Swapping side chains on a minibinder for a superoxide dismutase family protein

The target is a superoxide dismutase family protein from Burkholderiaceae.

Target sequence: MLLGGCGLLFQNHEKRADATLQPTGGNGATGTVTFIERADGVQVSYNLSGMPPNSEHALQIHERGDCIIPASSDGGPVFAPASERSDSGSKVEGDLASIRADANGTATGFIVAPDVSLDGVRSVLSRAIVLHRDTADGYAMVPHGAGPALACGVIRQ

Starting minibinder: QEPEYSDEEFEELYDVFPSPNFQRQMRDFQQGNEDFSPRLRRQLAQQYRVYRSFRRYQRRRLRAQ

The predicted pose of the binder on its target:
Amino acid sequence: MLLGGCGLLFQNHEKRADATLQPTGGNGATGTVTFIERADGVQVSYNLSGMPPNSEHALQIHERGDCIIPASSDGGPVFAPASERSDSGSKVEGDLASIRADANGTATGFIVAPDVSLDGVRSVLSRAIVLHRDTADGYAMVPHGAGPALACGVIRQ
Amino acid sequence: QEPEYSDEEFEELYDVFPSPNFQRQMRDFQQGNEDFSPRLRRQLAQQYRVYRSFRRYQRRRLRAQ
Repeated sequence: MLLGGCGLLFQNHEKRADATLQPTGGNGATGTVTFIERADGVQVSYNLSGMPPNSEHALQIHERGDCIIPASSDGGPVFAPASERSDSGSKVEGDLASIRADANGTATGFIVAPDVSLDGVRSVLSRAIVLHRDTADGYAMVPHGAGPALACGVIRQ
Repeated sequence: QEPEYSDEEFEELYDVFPSPNFQRQMRDFQQGNEDFSPRLRRQLAQQYRVYRSFRRYQRRRLRAQ
């Protein structure tokens, strides 16, 4: 294993990553998020509980994988690897989804995120995935704040 | 050839689809009784398409054995 050529092939096939989200700031939200590389993007599956009931929340990937330090409960800026001159315009790759909690404070579902990856410059590995109290403005041309974190975890293989 | 079917993908979705939470959300989406944000409506439509596609593919995969 002397050169990087071997690493390119084995990393791109059937890749999986996981995050365990732990509550922040005295909140009760927790759960798991699983990332599976697909031909059309990354399948992001979530199983969350302890959320405020009947509410909608942003699920976002942030640049820094630093959930443990209290001041970084949101992991810094939302992950936006595309250059400022990207043809996709103001889209923010780390702004993955809106998650709706049911009356029991639970949410189970998935999305396919076409603009992120487990490899290369769009890789989400070692970054934080954050469940926010609020929703993000999905049409805005600037990075979105979605309020304080309810839960945070680091995306690991 | 495109075997778009890792076992991991199917097992994850197979755990999601029967969950009561997912089933209720799909039912509410289909009935149009909830005030879903436009973004959430797009996500639910995608989930519904994937759900139908995987169910059909899973059935065909079993018959091909």

The structures and binding effects here are all computed, and it would take experiments to confirm them.

1. Problem: How should the E8R+R59Q mutant rank against the starting design in binding the target? Solution: Above it, by prediction. E8, in the binder's first helix, rests against the target's I36, whereas R8 only grazes the target's K15 and R16. Position 59, in the third helix, makes no lasting contact either way. These contacts don't explain the gain, but the mutant becomes the working design.

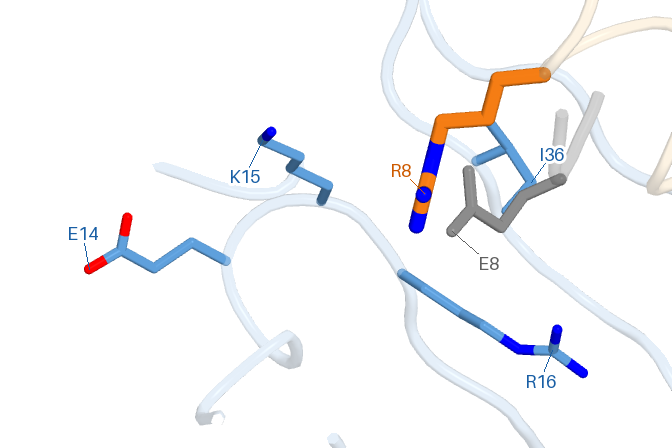
E8R near the target's E14, K15, R16 and I36, with the old side chain in gray, the new one in orange and target residues in blue. The close-ups each come from a single predicted structure, whose polar contacts are dashed; the discussion ignores those that don't recur across predictions.

2. Problem: Does S19G+N21Q improve the fit to the target? Solution: No, predicted binding is much worse. The binder's loop residue S19 leans on the target's T108, and glycine gives that up. N21, in the second helix, hydrogen-bonds to the target's D102, T106 and T108 and lies against A107, while the longer glutamine keeps only a bond to T108. The binder's V16 also slips off T108. A looser loop and an overlong side chain could both contribute, and neither swap is kept.

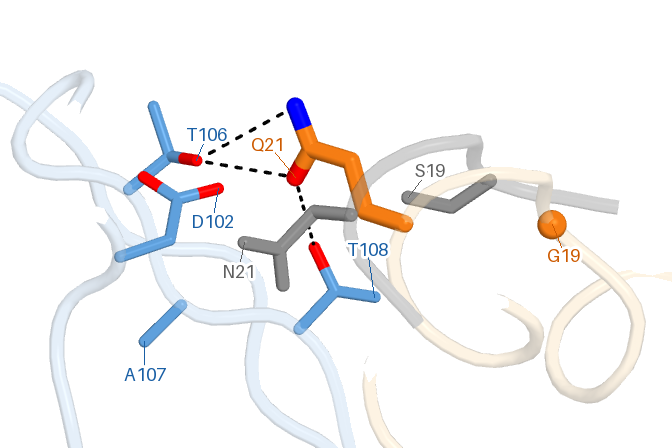
N21Q and S19G with the target's D102, T106, A107 and T108.

3. Problem: What's the verdict on E4D+E12D? Solution: Neutral, with computed binding about the same. E4, in the binder's opening loop, merely brushes the target's R38, so little is lost when D4 falls short. In the first helix, D12 keeps E12's salt bridge to the target's R16 and its contact with I36. The shorter acid seems able to do the same job. The working design stays as it is.

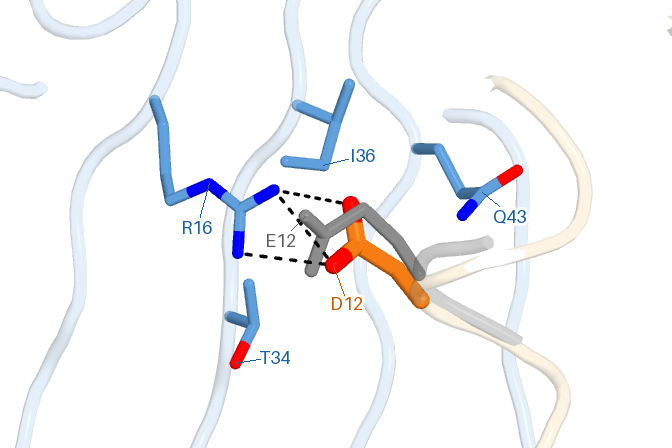
E12D beside the target's R16, T34, I36 and Q43.

4. Problem: Would F22V+F36L compromise the binder's hold on the target? Solution: Yes, severely, the prediction says. F22, in the binder's second helix, covers the target's G109 and F110, and the loop residue F36 lies against the target's R100. The mutant has no reliable placement, so its contacts can't be read. Both replacements are hydrophobic, but they may lack the broad, flat face needed to cover a glycine or lie along an arginine. Both swaps are dropped.

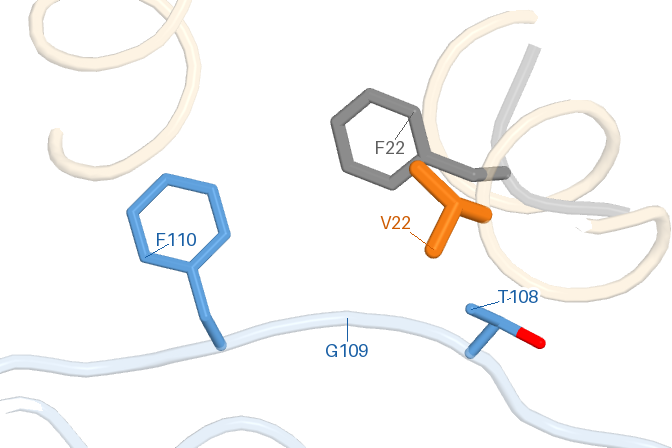
F22V laid onto the earlier design's pose, with the target's T108, G109 and F110.

5. Problem: Would Y5E+V16Y bind any differently from the working design? Solution: Yes, it is predicted to bind far more weakly. Y5, in the binder's opening loop, rests on the target's R38, and V16, in the first helix, fits against the target's T108 and G109. No dependable complex emerges for the mutant. Glutamate could in principle pair with R38, but it removes a ring, and tyrosine may be too bulky for the valine's place. The working design keeps Y5 and V16.

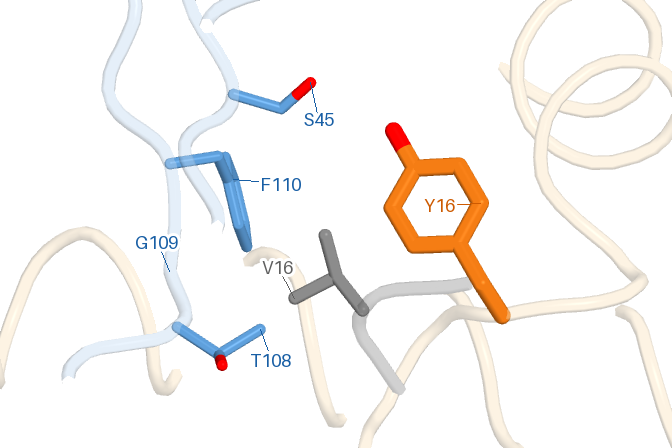
V16Y overlaid on the earlier design's pose, near the target's S45, T108, G109 and F110.

6. Problem: Where should L13V+Q47E rank against the working design? Solution: Far below it in predicted binding. L13 reaches from the binder's first helix to the target's Q43 and F110. Q47, in the third helix, touches that same F110 and hydrogen-bonds to its backbone. The mutant's position is uncertain, but valine has less reach, and glutamate replaces a hydrogen-bond donor with a charge beside a greasy ring. Either could be costly, and both are discarded.

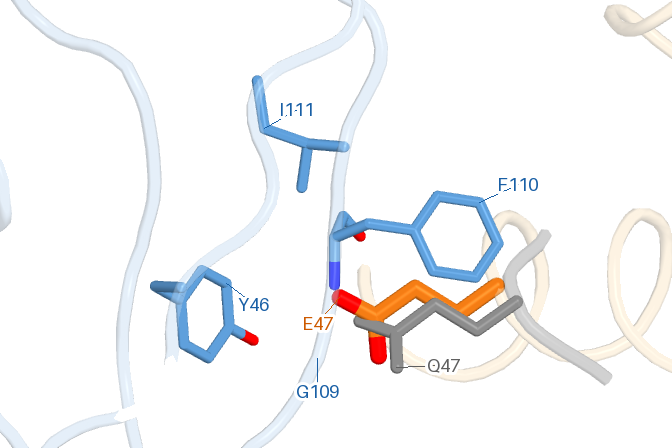
Q47E laid onto the earlier design's pose, with the target's Y46, G109, F110 and I111.

7. Problem: Does F22Q+V50I make the interface more complementary? Solution: No, modelled binding worsens sharply. The binder's F22 and its third-helix V50 both touch the target's F110, and the mutant finds no convincing way to dock. Glutamine puts a polar amide where a ring covered G109 and F110, while isoleucine adds bulk that might crowd the patch. Their effects can't be separated, and neither goes forward.

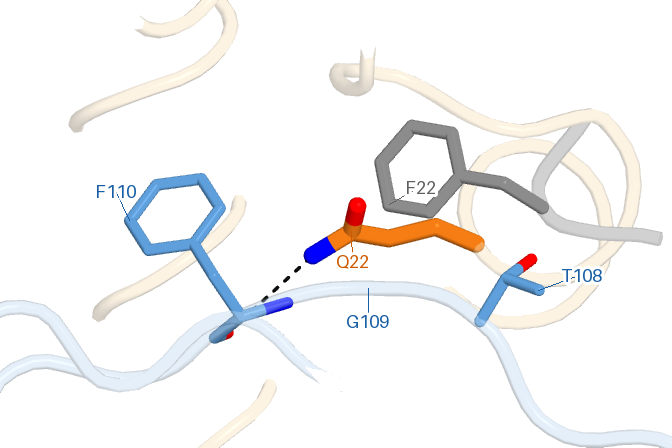
F22Q with the target's T108, G109 and F110.

8. Problem: How does L40R+Y57F fare? Solution: Very unfavourably, with much weaker binding expected. Both positions lie in the binder's third helix, where L40 nestles among the target's E56, S98 and R100, and Y57 has no regular partner. The mutant's placement is unreliable. Although arginine might pair with E56, it would also bring a long, positive side chain close to R100, which could spoil the fit. The pair is set aside.

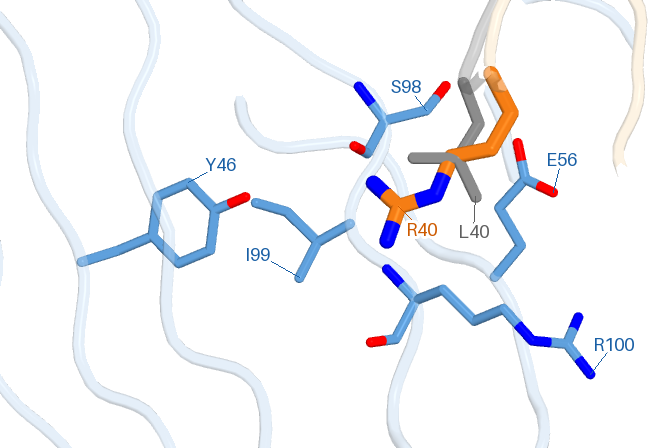
L40R overlaid on the earlier design's pose, among the target's Y46, E56, S98, I99 and R100.

9. Problem: Is R8M+F22L likely to loosen the binder's grip? Solution: Yes, the predicted loss is large. The binder's R8 only skims the target's K15 and R16, whereas F22 sits squarely on G109 and F110. Again there is no trustworthy complex to inspect. Valine, glutamine and now leucine at position 22 all accompany steep losses, suggesting that the aromatic ring matters, though each comes with a second swap. R8 and F22 stay.

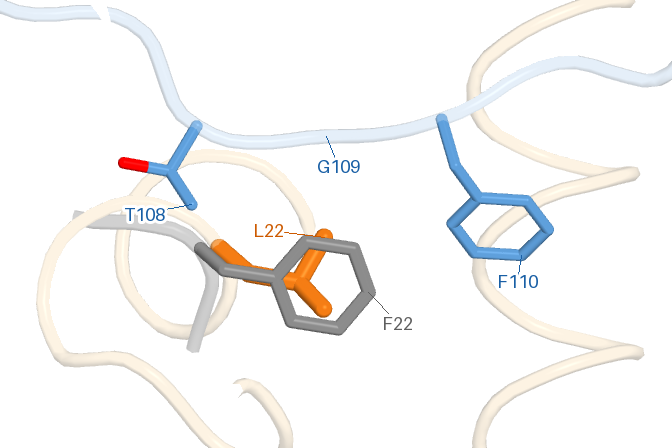
F22L laid onto the earlier design's pose, beside the target's T108, G109 and F110.

10. Problem: Would E12I+R39I change how the binder holds the target? Solution: Yes, computed binding is far weaker. The binder's I12 still touches the target's I36 but can't form the salt bridge to R16. R39, in the third helix, pairs with the charge of the target's D95, hydrogen-bonds to its backbone and rests on A97, while I39 just grazes S98. A new salt bridge from the binder's R8 to the target's E14 evidently doesn't compensate. Isoleucine probably offers too little where polar groups were engaged, and neither swap is kept.

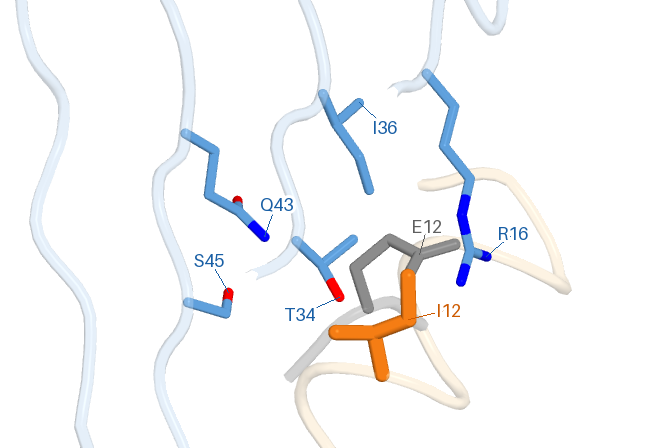
E12I with the target's R16, T34, I36, Q43 and S45.

11. Problem: How should E12D+R24N rank against the working design? Solution: About level, by prediction. This time the binder's D12 trades the salt bridge with the target's R16 for hydrogen bonds to Q43 and S45, staying against I36. In the second helix, N24 loses R24's salt bridge to the target's D102. Elsewhere, the binder's R8 and Q43 pick up the target's I36 and S98 respectively, and V16 leaves the target's T108. The gains may offset the losses, so neither salt bridge looks indispensable. The working design is unchanged.

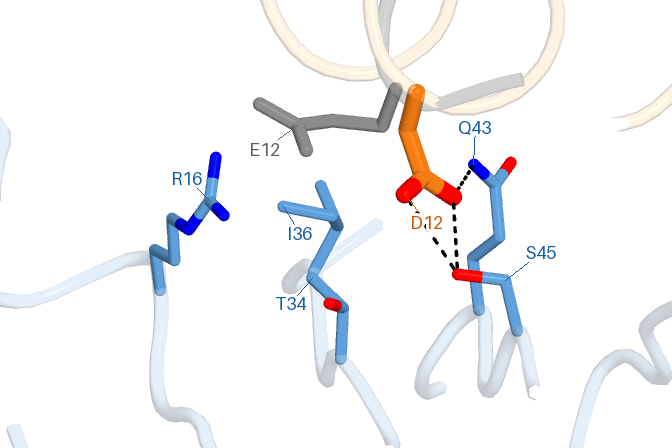
E12D among the target's R16, T34, I36, Q43 and S45.

12. Problem: Does E12D+F17Y give a better match to the target? Solution: No, predicted binding falls a long way. The binder's D12 keeps its contacts with the target's R16 and I36 but comes near the like-charged E14. Y17, in the first helix, touches the target's F110 just as F17 does, while the binder's L13 loses the target's Q43 and F22 loses F110. Since E12D appears earlier in neutral mutants, the added hydroxyl on Y17 may be disturbing the hydrophobic cluster, though that swap isn't tested alone. Both are dropped.

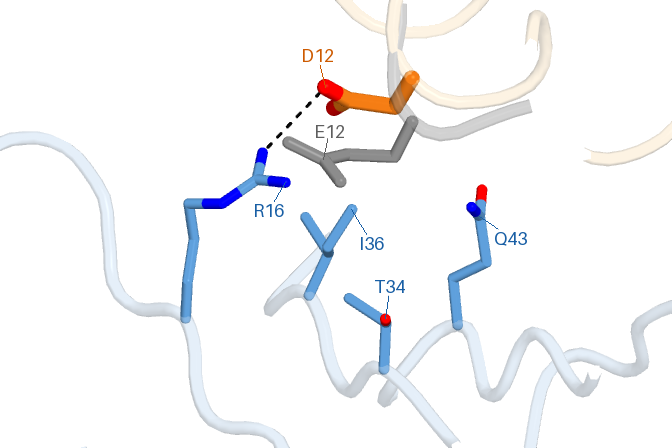
E12D near the target's R16, T34, I36 and Q43.

13. Problem: What's the call on L13G+F17Y? Solution: Strongly unfavourable for modelled binding. The binder's L13 and F17 sit a helical turn apart, both against the target's F110, and the mutant has no dependable docked position. Glycine removes the side chain that also reaches the target's Q43, and it tends to destabilize helices. Tyrosine again adds a polar group to a greasy patch. The working design retains L13 and F17.

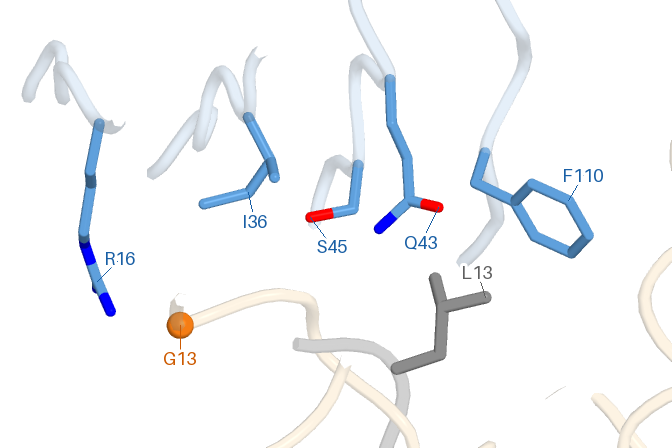
L13G overlaid on the earlier design's pose, with the target's R16, I36, Q43, S45 and F110.

14. Problem: Would S37N+L40V weaken the hold on the target? Solution: Yes, it is expected to weaken greatly. S37, in the loop before the binder's third helix, hydrogen-bonds to the target's E56, but N37 only brushes E56 and D137. V40 still meets the target's E56 and S98 yet falls short of R100, and the binder's F22 comes off the target's F110. This corner seems to need both a small hydroxyl side chain and leucine's reach, although either loss might dominate. Neither swap is adopted.

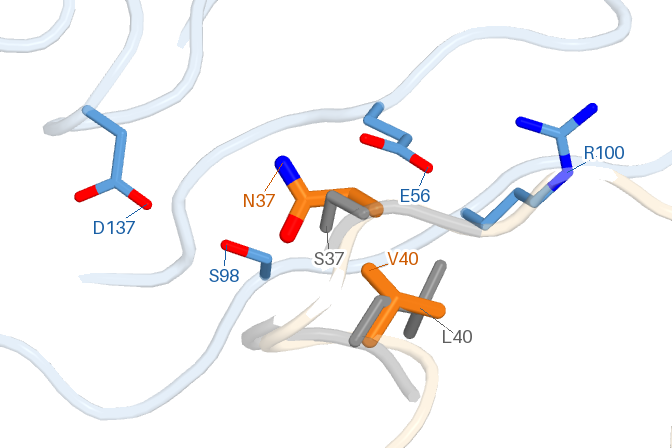
L40V and S37N with the target's E56, S98, R100 and D137.

15. Problem: Would Y5I+R39I bind differently from the working design? Solution: Yes, far more weakly in the prediction. The swaps remove the binder's ring against the target's R38 and its arginine at the target's D95, and no credible complex results. Isoleucine can neither stack like tyrosine nor form a salt bridge. Both positions have now figured in repeated losses, always with a partner swap, and both stay as they are.

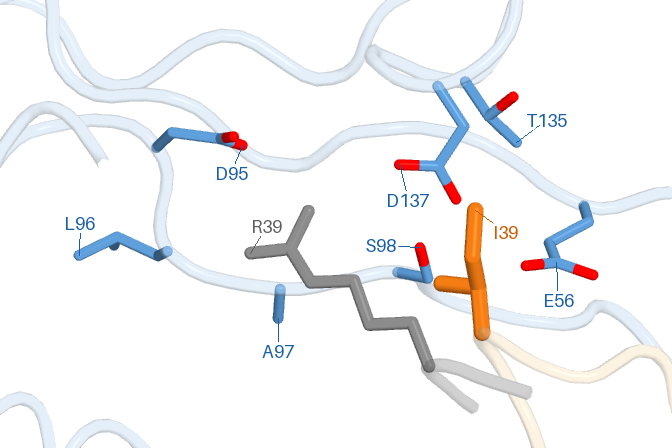
R39I laid onto the earlier design's pose, near the target's E56, D95, L96, A97, S98, T135 and D137.

16. Problem: Where does E12N+F54W rank against the working design? Solution: Above it in predicted binding. The binder's N12 gives up the salt bridge to the target's R16, hydrogen-bonds to E14 and stays against I36. A neutral amide can donate and accept hydrogen bonds, which may suit a spot with both acidic and basic neighbours. Position 54, in the third helix, has no lasting target contact before or after, though tryptophan could act indirectly. The binder's Q43 gains the target's S98, and F22 leaves the target's F110, so that particular contact appears expendable. Neither swap can be credited alone, and both join the working design.

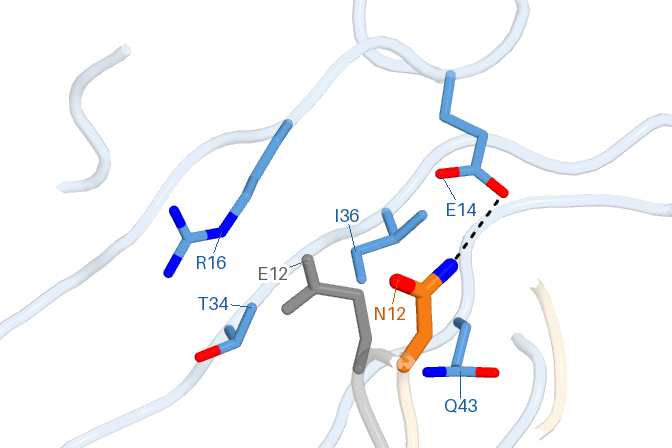
E12N with the target's E14, R16, T34, I36 and Q43.

17. Problem: Does P18E+S53Q improve complementarity with the target? Solution: Yes, computed binding improves. Neither position 18, in the binder's first helix, nor position 53, in the third, makes steady contact before or after. Elsewhere, the binder's Y5 gains a hydrogen bond to the target's R38, and E9 settles against the same arginine. The binder's N21 loses its bonds to the target's D102 and to the backbone of T106 and T108. Replacing a rigid proline may let the helices shift, but the contacts give no direct explanation. Both swaps are carried forward.

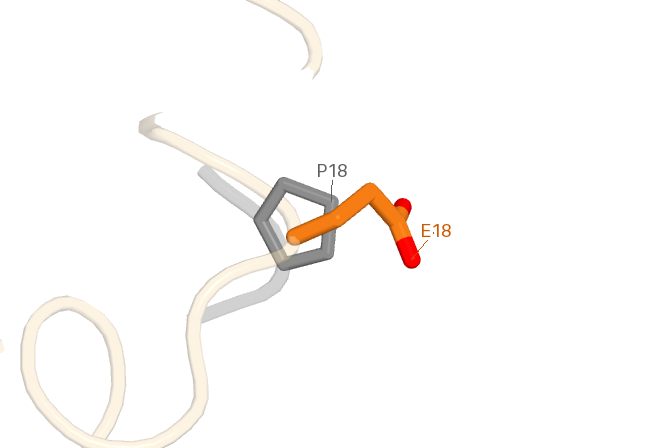
P18E, with no target residue close enough to be drawn.

That mutant is the best design overall. It carries E8R+E12N+P18E+S53Q+F54W+R59Q and is predicted to bind far better than the start, with a confidently modelled interface.

Final minibinder: QEPEYSDREFENLYDVFESPNFQRQMRDFQQGNEDFSPRLRRQLAQQYRVYRQWRRYQQRRLRAQ

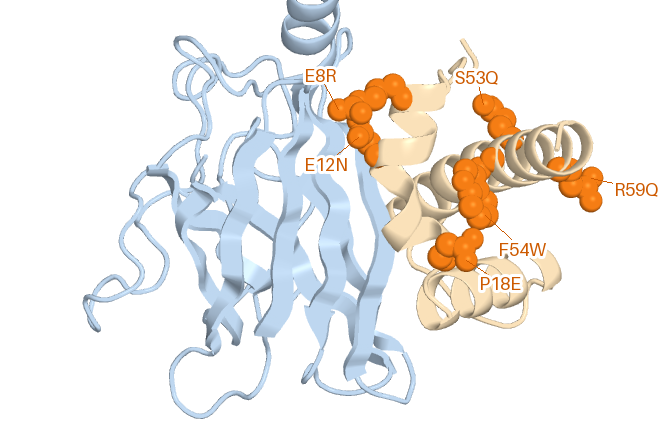
The whole final complex, with the target in pale blue, the binder in pale orange and the side chains that differ from the start as orange spheres.

So what does this target want? Because the swaps come in pairs, advice on any single position is an inference. The predictions favor a close, largely hydrophobic fit along the target's strand from T108 to F110. The binder's L13, F17, Q47 and V50 surround F110, with Q47's amide bonding to its backbone. Compact V16 and aromatic F22 cover the target's G109, and the small, polar S19 and N21 meet T108.

Around that core, the predictions favor a positive binder R39 at the target's D95, and the hydroxyl of S37 at the target's E56. The binder's hydrophobic F36 and L40 lie against the target's R100, which its acidic E34 pairs with, while Y5 and E9 engage the target's R38. Binder position 12 suits a polar side chain, with asparagine in the best design, and position 24 appears able to do without its charge.

The changes to avoid, on these predictions, are removing the ring at binder position 22, shrinking L13 or L40, enlarging V16, adding a hydroxyl to F17, putting a charge at 40 or 47, and replacing R39 with a hydrophobic residue. The mutants with better predicted binding all leave the core residues in place and change only the rim or positions away from the target.